The surface this binder covers belongs to a TetR-family transcriptional regulator from Ruegeria pomeroyi. It is a patchwork: loops with exposed backbone, an acidic spot, and a greasy patch supplied by neighbouring helices. The binder is a nanobody, a single antibody domain that touches its target mainly through three loops, CDR1, CDR2 and CDR3. Structures and outcomes alike are computed, not measured: a structure prediction model's rating of the interface is the only guide to what each sequence change does.

Target sequence: MPTQNRREESAAATRQLLLDAAARMFSQQGFAKTSLSDIAARAGATKGALYHHFSGKEALYASCYEQQAAKVAAIVRAAGTSGDPWQDTLEKCRAFLGCARLRHLNAVPIQEAIIVLGWQRWRELDSAHTMGELELALARLSDAGLLGSFDRRLLADSLFAVLVSAMMTLSESRDRAATEAELMRQLSAFLSGVMSASNRPIESEGT
Starting binder sequence: EVQLVESGGGVVQPGGSLRLSCVASRISIRYRYMAWYRQTPGNQRDWLATIQTDGSTFYADSVKGRFTVSRDNAKNTVYLQMNSLRPEDTALYYCRDYNDNYWGQGTLVTVSS

The predicted pose of the binder on its target:
């Protein structure tokens, strides 16, 4: 008979096999066309065993997305640690864009996850991951006096939307290096505009 | 050409004080966010302090309470008053304009007994 510690390790291994199978199938077929029976079969498990770990298809999908989001967030967190809060924020944005090229980090596309889970549930889930990292980066800019009085949660949402659009554009680009450089130049300009907008008097000259 | 020129660096004993100056030319600092950074050999530049256009100041934890940034828009100059200096404050100190990303060439501060 396995020990209690071995039973816990075996259950965790089974759960992970289900997550891996699900992530692959969701990536290949999308949420709607993927069945729980097929996921269980691919993982070498019964549908009953699947329901032991997950309450349904949406719960399994959310777990797949969260596992991916945690890995992306770890990469973003590790980037941009120079101590220059401005440059560090830009390097975190670059690291996020780079994740789009790694199949296991984009197997459950963010755009689909927002549709399947809905904005509120997705935002709550991702606040512990990539959105959380963006909020921390913006807080560091604010602490350094490089960000105006903007609502940081809403600004993080806006910056994330720009980053997702940039990621999709980059994935379709024929000249990836040139496209990435231009996207990073535009991100830098967006952040500079956010810094300047709350403290700069409006120019009256119109030139 | 725009220039930021730092001065006031030198050698000082631990516990001592120095005042750094950053004089800007060919730009007005009046509507600009200005900052001080420092760099030790083999490391990237570290942010120390920011001063906003309205005079509001922000500091890294490592220097808070010991360093004070100020501006004199009429003299087009930013200052860094450094008190209670420690050996780990030994570095090349830089002035930065955030709005157009100009940097000075730096002034050396050495804190040694």

Residues are numbered sequentially along each chain, so the binder's numbers may differ from standard antibody schemes. In the starting model, the binder's CDR2 lies along the target's A144 and G145. There T50 and Q52 hydrogen-bond to the target's backbone, and F58 rests against both residues. In CDR1, Y33 touches the target's G145, M195 and N199, with a hydrogen bond to N199. In CDR3, R96 forms a salt bridge with the target's D84, while Y98 sits on L146 and M195. From the framework, Y37 hydrogen-bonds to D84, Q44 to S82, and W47 covers P85 and A144. This starting binder is the first reference.

Would F58Y, in CDR2, be a gain or a loss for predicted binding to the target? A loss, a plain one. F58 lies against the target's A144 and G145, and in the new design the model no longer places residue 58 reliably. The edit keeps the aromatic ring and adds only a hydroxyl, so the contacts show what goes missing but not why. The reference stays as it is, with F58.

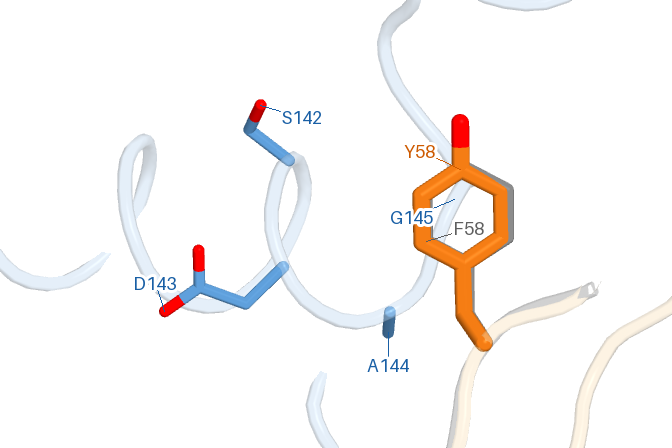
F58Y in close-up, with the old side chain in gray, the new one in orange and the target's S142, D143, A144 and G145 in blue. These views use one predicted model apiece and draw its polar contacts as dashes; the discussion ignores those that don't recur across predictions.

Now F58Y returns in company, with Y33V in CDR1 and Q52R in CDR2. Does this trio hurt the binder's predicted binding? No, it helps, and plainly. V33 keeps only the contact with the target's M195, giving up G145 and N199. R52 still hydrogen-bonds to the backbone of G145 and now also to that of L147 and M195. Y58 sits on A144 and G145, as F58 does. Arginine's longer, polar side chain probably accounts for the wider reach, but no single edit can claim the gain. All three carry forward into the new reference.

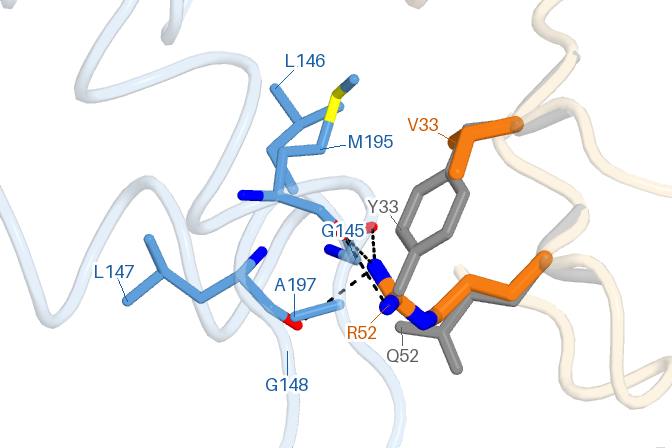
Q52R and Y33V in close-up, the old binder laid onto the new pose, with the target's G145, L146, L147, G148, M195 and A197.

The next design combines R52P and G55N in CDR2 with R96P in CDR3. Is this variant worse at predicted binding than the running best? Yes, far worse. In the reference, R52 holds the target's backbone at G145, L147 and M195, R96 pairs with D84, and G55 only grazes I202. None of the three new residues is placed dependably. Proline has neither arginine's charge nor its reach, which likely costs the binder at 52, at 96 or at both; the design cannot separate them. The reference is unchanged.

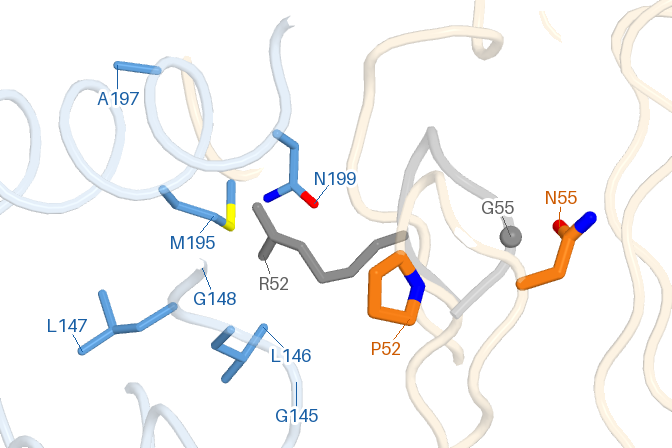
R52P and G55N in close-up, with the target's G145, L146, L147, G148, M195, A197 and N199.

Could I trouble you to assess whether D54S and Y58Q in CDR2, together with Y98N in CDR3, turn this into a better or a worse binder? A much worse one, by prediction. D54 makes only slight contact with the target's I202, but Y58 covers A144 and G145, and Y98 covers W86, L146 and M195. The model cannot settle any of the replacements. Two aromatic rings give way to smaller polar groups, a likely part of the damage, though the blame cannot be divided among the edits. The reference keeps D54, Y58 and Y98.

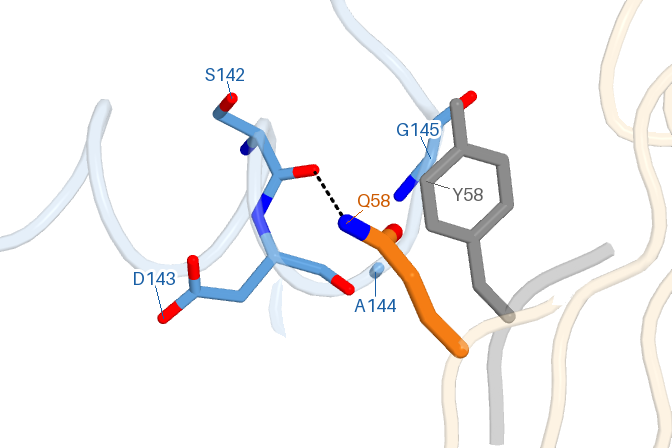
Y58Q in close-up, with the target's S142, D143, A144 and G145.

Would it be possible for you to tell me how predicted binding shifts, if at all, with G55L in CDR2? It doesn't shift appreciably. G55 just grazes the target's I202, and L55 finds no lasting contact of its own. Elsewhere, the binder's R52 picks up a contact with N199, without visible benefit. Leucine's added bulk seems to meet nothing here that rewards it. The edit is not carried forward.

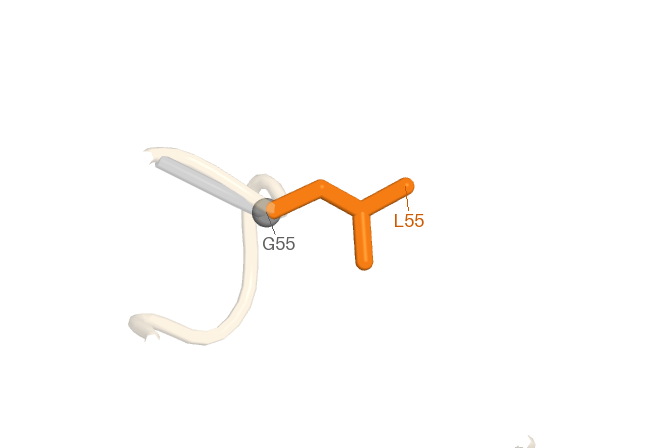
G55L in close-up, where no target residue is close enough to be drawn.

Would Y58L be a gain or a loss for predicted binding to the target? A loss, and a large one. In the reference, Y58 rests on the target's A144 and G145; L58 has no trustworthy placement. This edit stands alone, so the drop belongs to it. Leucine is greasy but has no aromatic ring, which suggests that greasiness by itself is not enough at 58. Y58 stays in the reference.

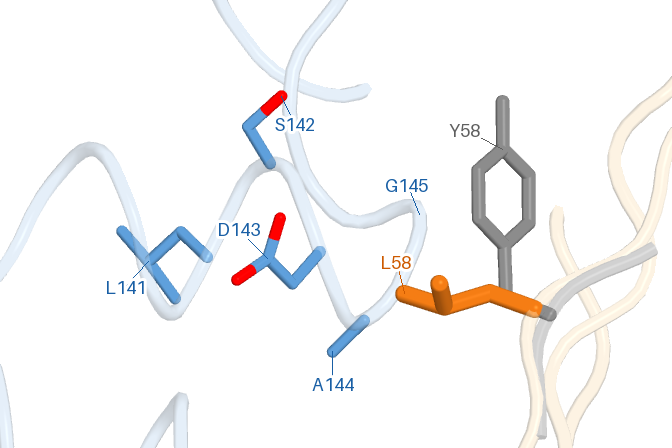
Y58L in close-up, the variant laid onto the earlier design's pose, with the target's L141, S142, D143, A144 and G145.

What of a small polar residue at the same place: does Y58N hurt the binder's predicted binding? Yes, it hurts badly. The contacts of Y58 with the target's A144 and G145 again have no reliable successor. Asparagine is shorter than tyrosine and also lacks the ring, so it probably cannot cover the same surface. This edit, too, is tested by itself, and the reference remains as before.

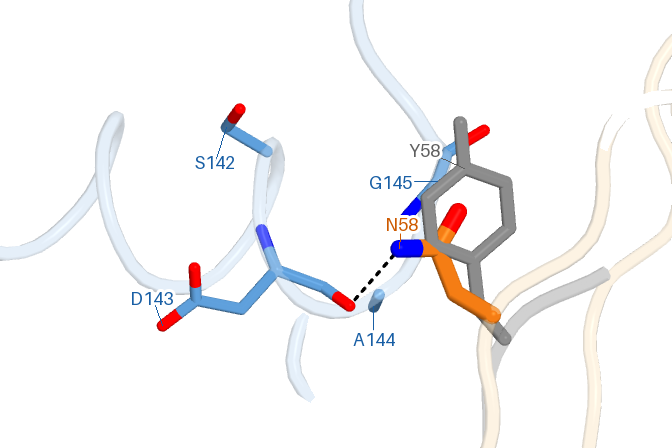
Y58N in close-up, with the target's S142, D143, A144 and G145.

Two edits come together next: V33I in CDR1 and T53F in CDR2. Is this variant worse at predicted binding than the running best? No, they're comparable. I33 keeps V33's contact with the target's M195, as one greasy side chain replaces another. T53 lightly touches I202, whereas F53 lightly touches S196 and S198. Phenylalanine's large ring has little greasy surface to meet on two serines, which may be why it adds nothing. Neither edit enters the reference.

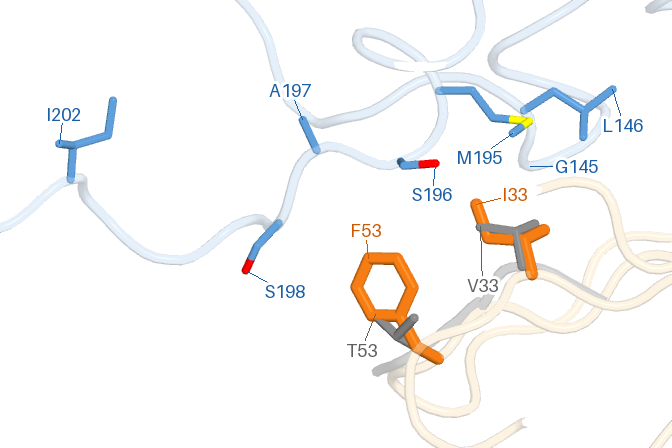
V33I and T53F in close-up, with the target's G145, L146, M195, S196, A197, S198 and I202.

Could I trouble you to assess whether Y31E in CDR1 and N99H in CDR3 make this a better or a worse binder? A better one, by a plain predicted margin. Residue 31 has no steady contact with the target before or after the edit. N99 hydrogen-bonds to the target's S196, while H99 lies against that same serine. Histidine's larger ring may cover S196 more fully, but the pair is tested only together, so the credit stays shared. Both edits join the reference.

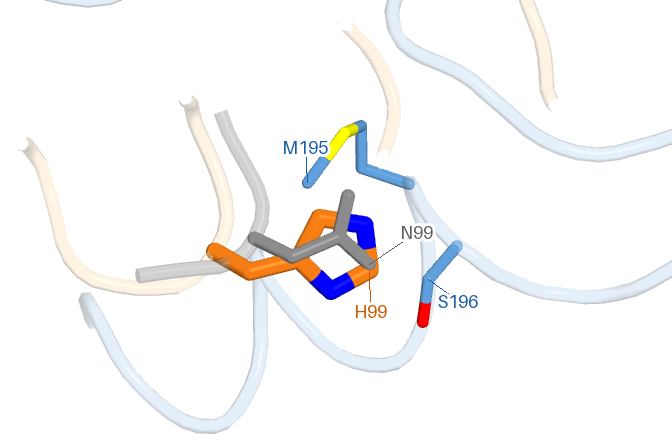
N99H in close-up, with the target's M195 and S196.

How does predicted binding shift, if at all, with R52S in CDR2? It shifts sharply downward. In the present reference, R52 hydrogen-bonds to the backbone of the target's G145, M195 and A197 and also lies against G145. S52 cannot be placed with confidence. Serine is polar but much shorter and uncharged, so it probably cannot span those sites. Here the edit is alone, and the loss is its own. R52 stays.

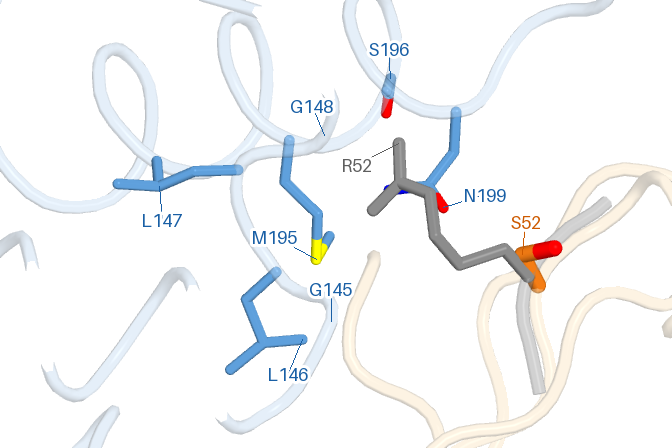
R52S in close-up, with the target's G145, L146, L147, G148, M195, S196 and N199.

Take V33L in CDR1 with R52Q in CDR2, the latter restoring the starting residue. Would the pair be a gain or a loss for predicted binding to the target? A loss, again a large one. V33's contact with the target's M195 and R52's backbone hydrogen bonds to G145, M195 and A197 all lack a dependable replacement. Glutamine is shorter than arginine and carries no charge, a plausible handicap, yet Q52 does find G145 in the starting binder. The share owed to V33L is unknown. The reference keeps V33 and R52.

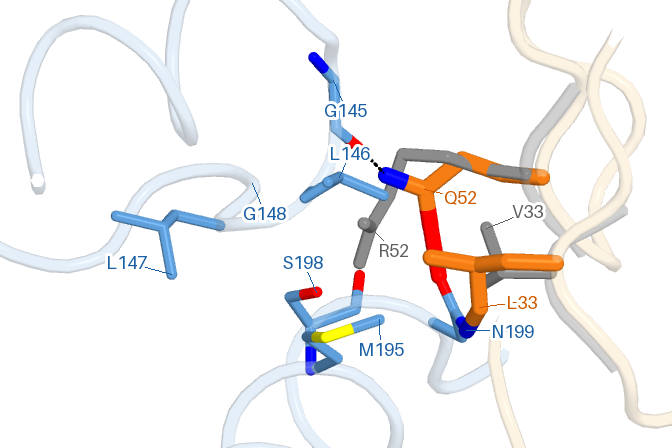
R52Q and V33L in close-up, with the target's G145, L146, L147, G148, M195, S198 and N199.

Does Y98M, in CDR3, hurt the binder's predicted binding? No, it helps, plainly. M98 touches the same target residues as Y98: W86, L146 and M195. Elsewhere the binder even gives something up, as Q44 loses its contact with S82 and D54 its hydrogen bond to N199. The contact list therefore doesn't explain the gain; perhaps methionine's flexible, greasy chain suits this greasy patch better. The edit is alone, so the improvement is its own, and M98 enters the reference.

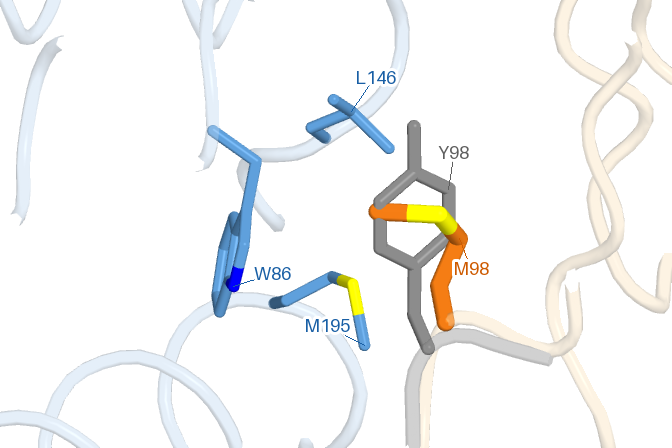
Y98M in close-up, with the target's W86, L146 and M195.

Is the variant with S56K in CDR2 and D100L in CDR3 worse at predicted binding than the running best? No, the two are comparable. Neither position has a steady contact with the target, before or after. One edit adds a positive charge and the other removes a negative one, yet with no partner in reach neither change seems to matter. The reference goes on without them.

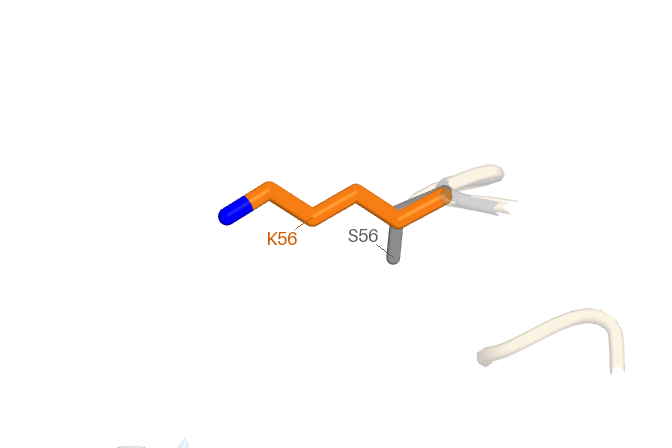
S56K in close-up, the old binder laid onto the new pose, where no target residue is close enough to be drawn.

Do D54Q and Y58N in CDR2, joined by R96V in CDR3, turn this into a better or a worse binder? A far worse one, by prediction. D54 only brushes the target's N199, but Y58 covers A144 and G145, and R96 holds its salt bridge with D84. None of the new side chains settles reliably. Valine has no charge to offer D84, and Y58N is already costly alone, so either could contribute; the design doesn't apportion the loss. The reference is unchanged.

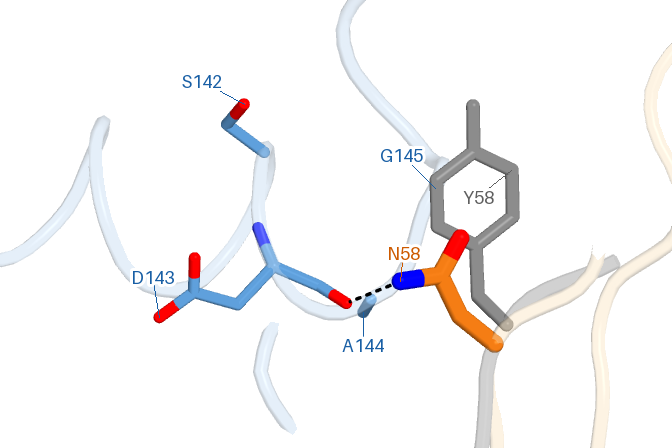
Y58N in close-up, with the target's S142, D143, A144 and G145.

And how does predicted binding shift, if at all, with T53R in CDR2? It doesn't shift noticeably. T53 has no steady contact with the target, while R53 reaches S198. A new contact is thus no guarantee of a gain: serine is neutral, so arginine's charge probably finds little to pair with. T53 stays in the reference.

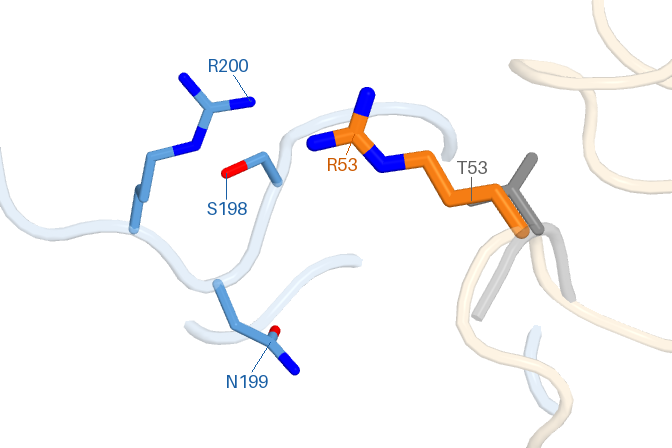
T53R in close-up, with the target's S198, N199 and R200.

The best design overall is therefore the reference that took in Y98M. It carries Y31E, Y33V, Q52R, F58Y, Y98M and N99H, and is predicted to be far better than the starting binder.

Final binder sequence: EVQLVESGGGVVQPGGSLRLSCVASRISIRERVMAWYRQTPGNQRDWLATIRTDGSTYYADSVKGRFTVSRDNAKNTVYLQMNSLRPEDTALYYCRDMHDNYWGQGTLVTVSS

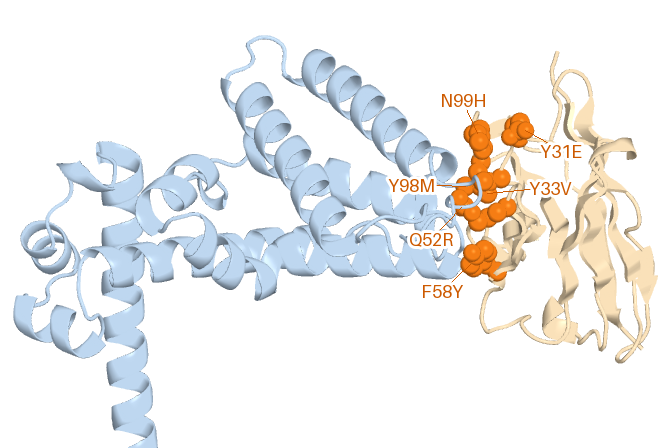
The whole final complex, with the target in pale blue, the binder in pale orange and the side chains that differ from the start as orange spheres.

What, then, does this target want from a binder, as far as the predictions can say? At 52, they favor a long, positively charged arginine that can hydrogen-bond to the exposed backbone around G145 and M195. Serine alone is costly there, and proline and glutamine appear only in failing combinations. At 58, they favor an aromatic residue over A144 and G145. Tyrosine serves in the final design and phenylalanine in the starting one, but leucine and asparagine each fail alone. F58Y itself loses in the starting binder, so the choice between the two rings depends on context.

Over W86, L146 and M195, position 98 does best with a greasy, flexible methionine. Position 33 needs only a modest greasy side chain against M195: valine serves, isoleucine looks equivalent, and leucine is unresolved. At 96, arginine answers the acidic D84; its replacements fail only in company, so its importance is likely but not isolated. Histidine at 99 suits M195 and S196, though its gain is shared with Y31E. T50, Y37 and W47 keep their contacts in the final model and are never varied.

What to avoid is shortening R52 or stripping the ring from 58. Effort is also poorly spent at 53, 55, 56 and 100, where the edits tried leave predicted binding about level, even when they add bulk, charge or a new contact.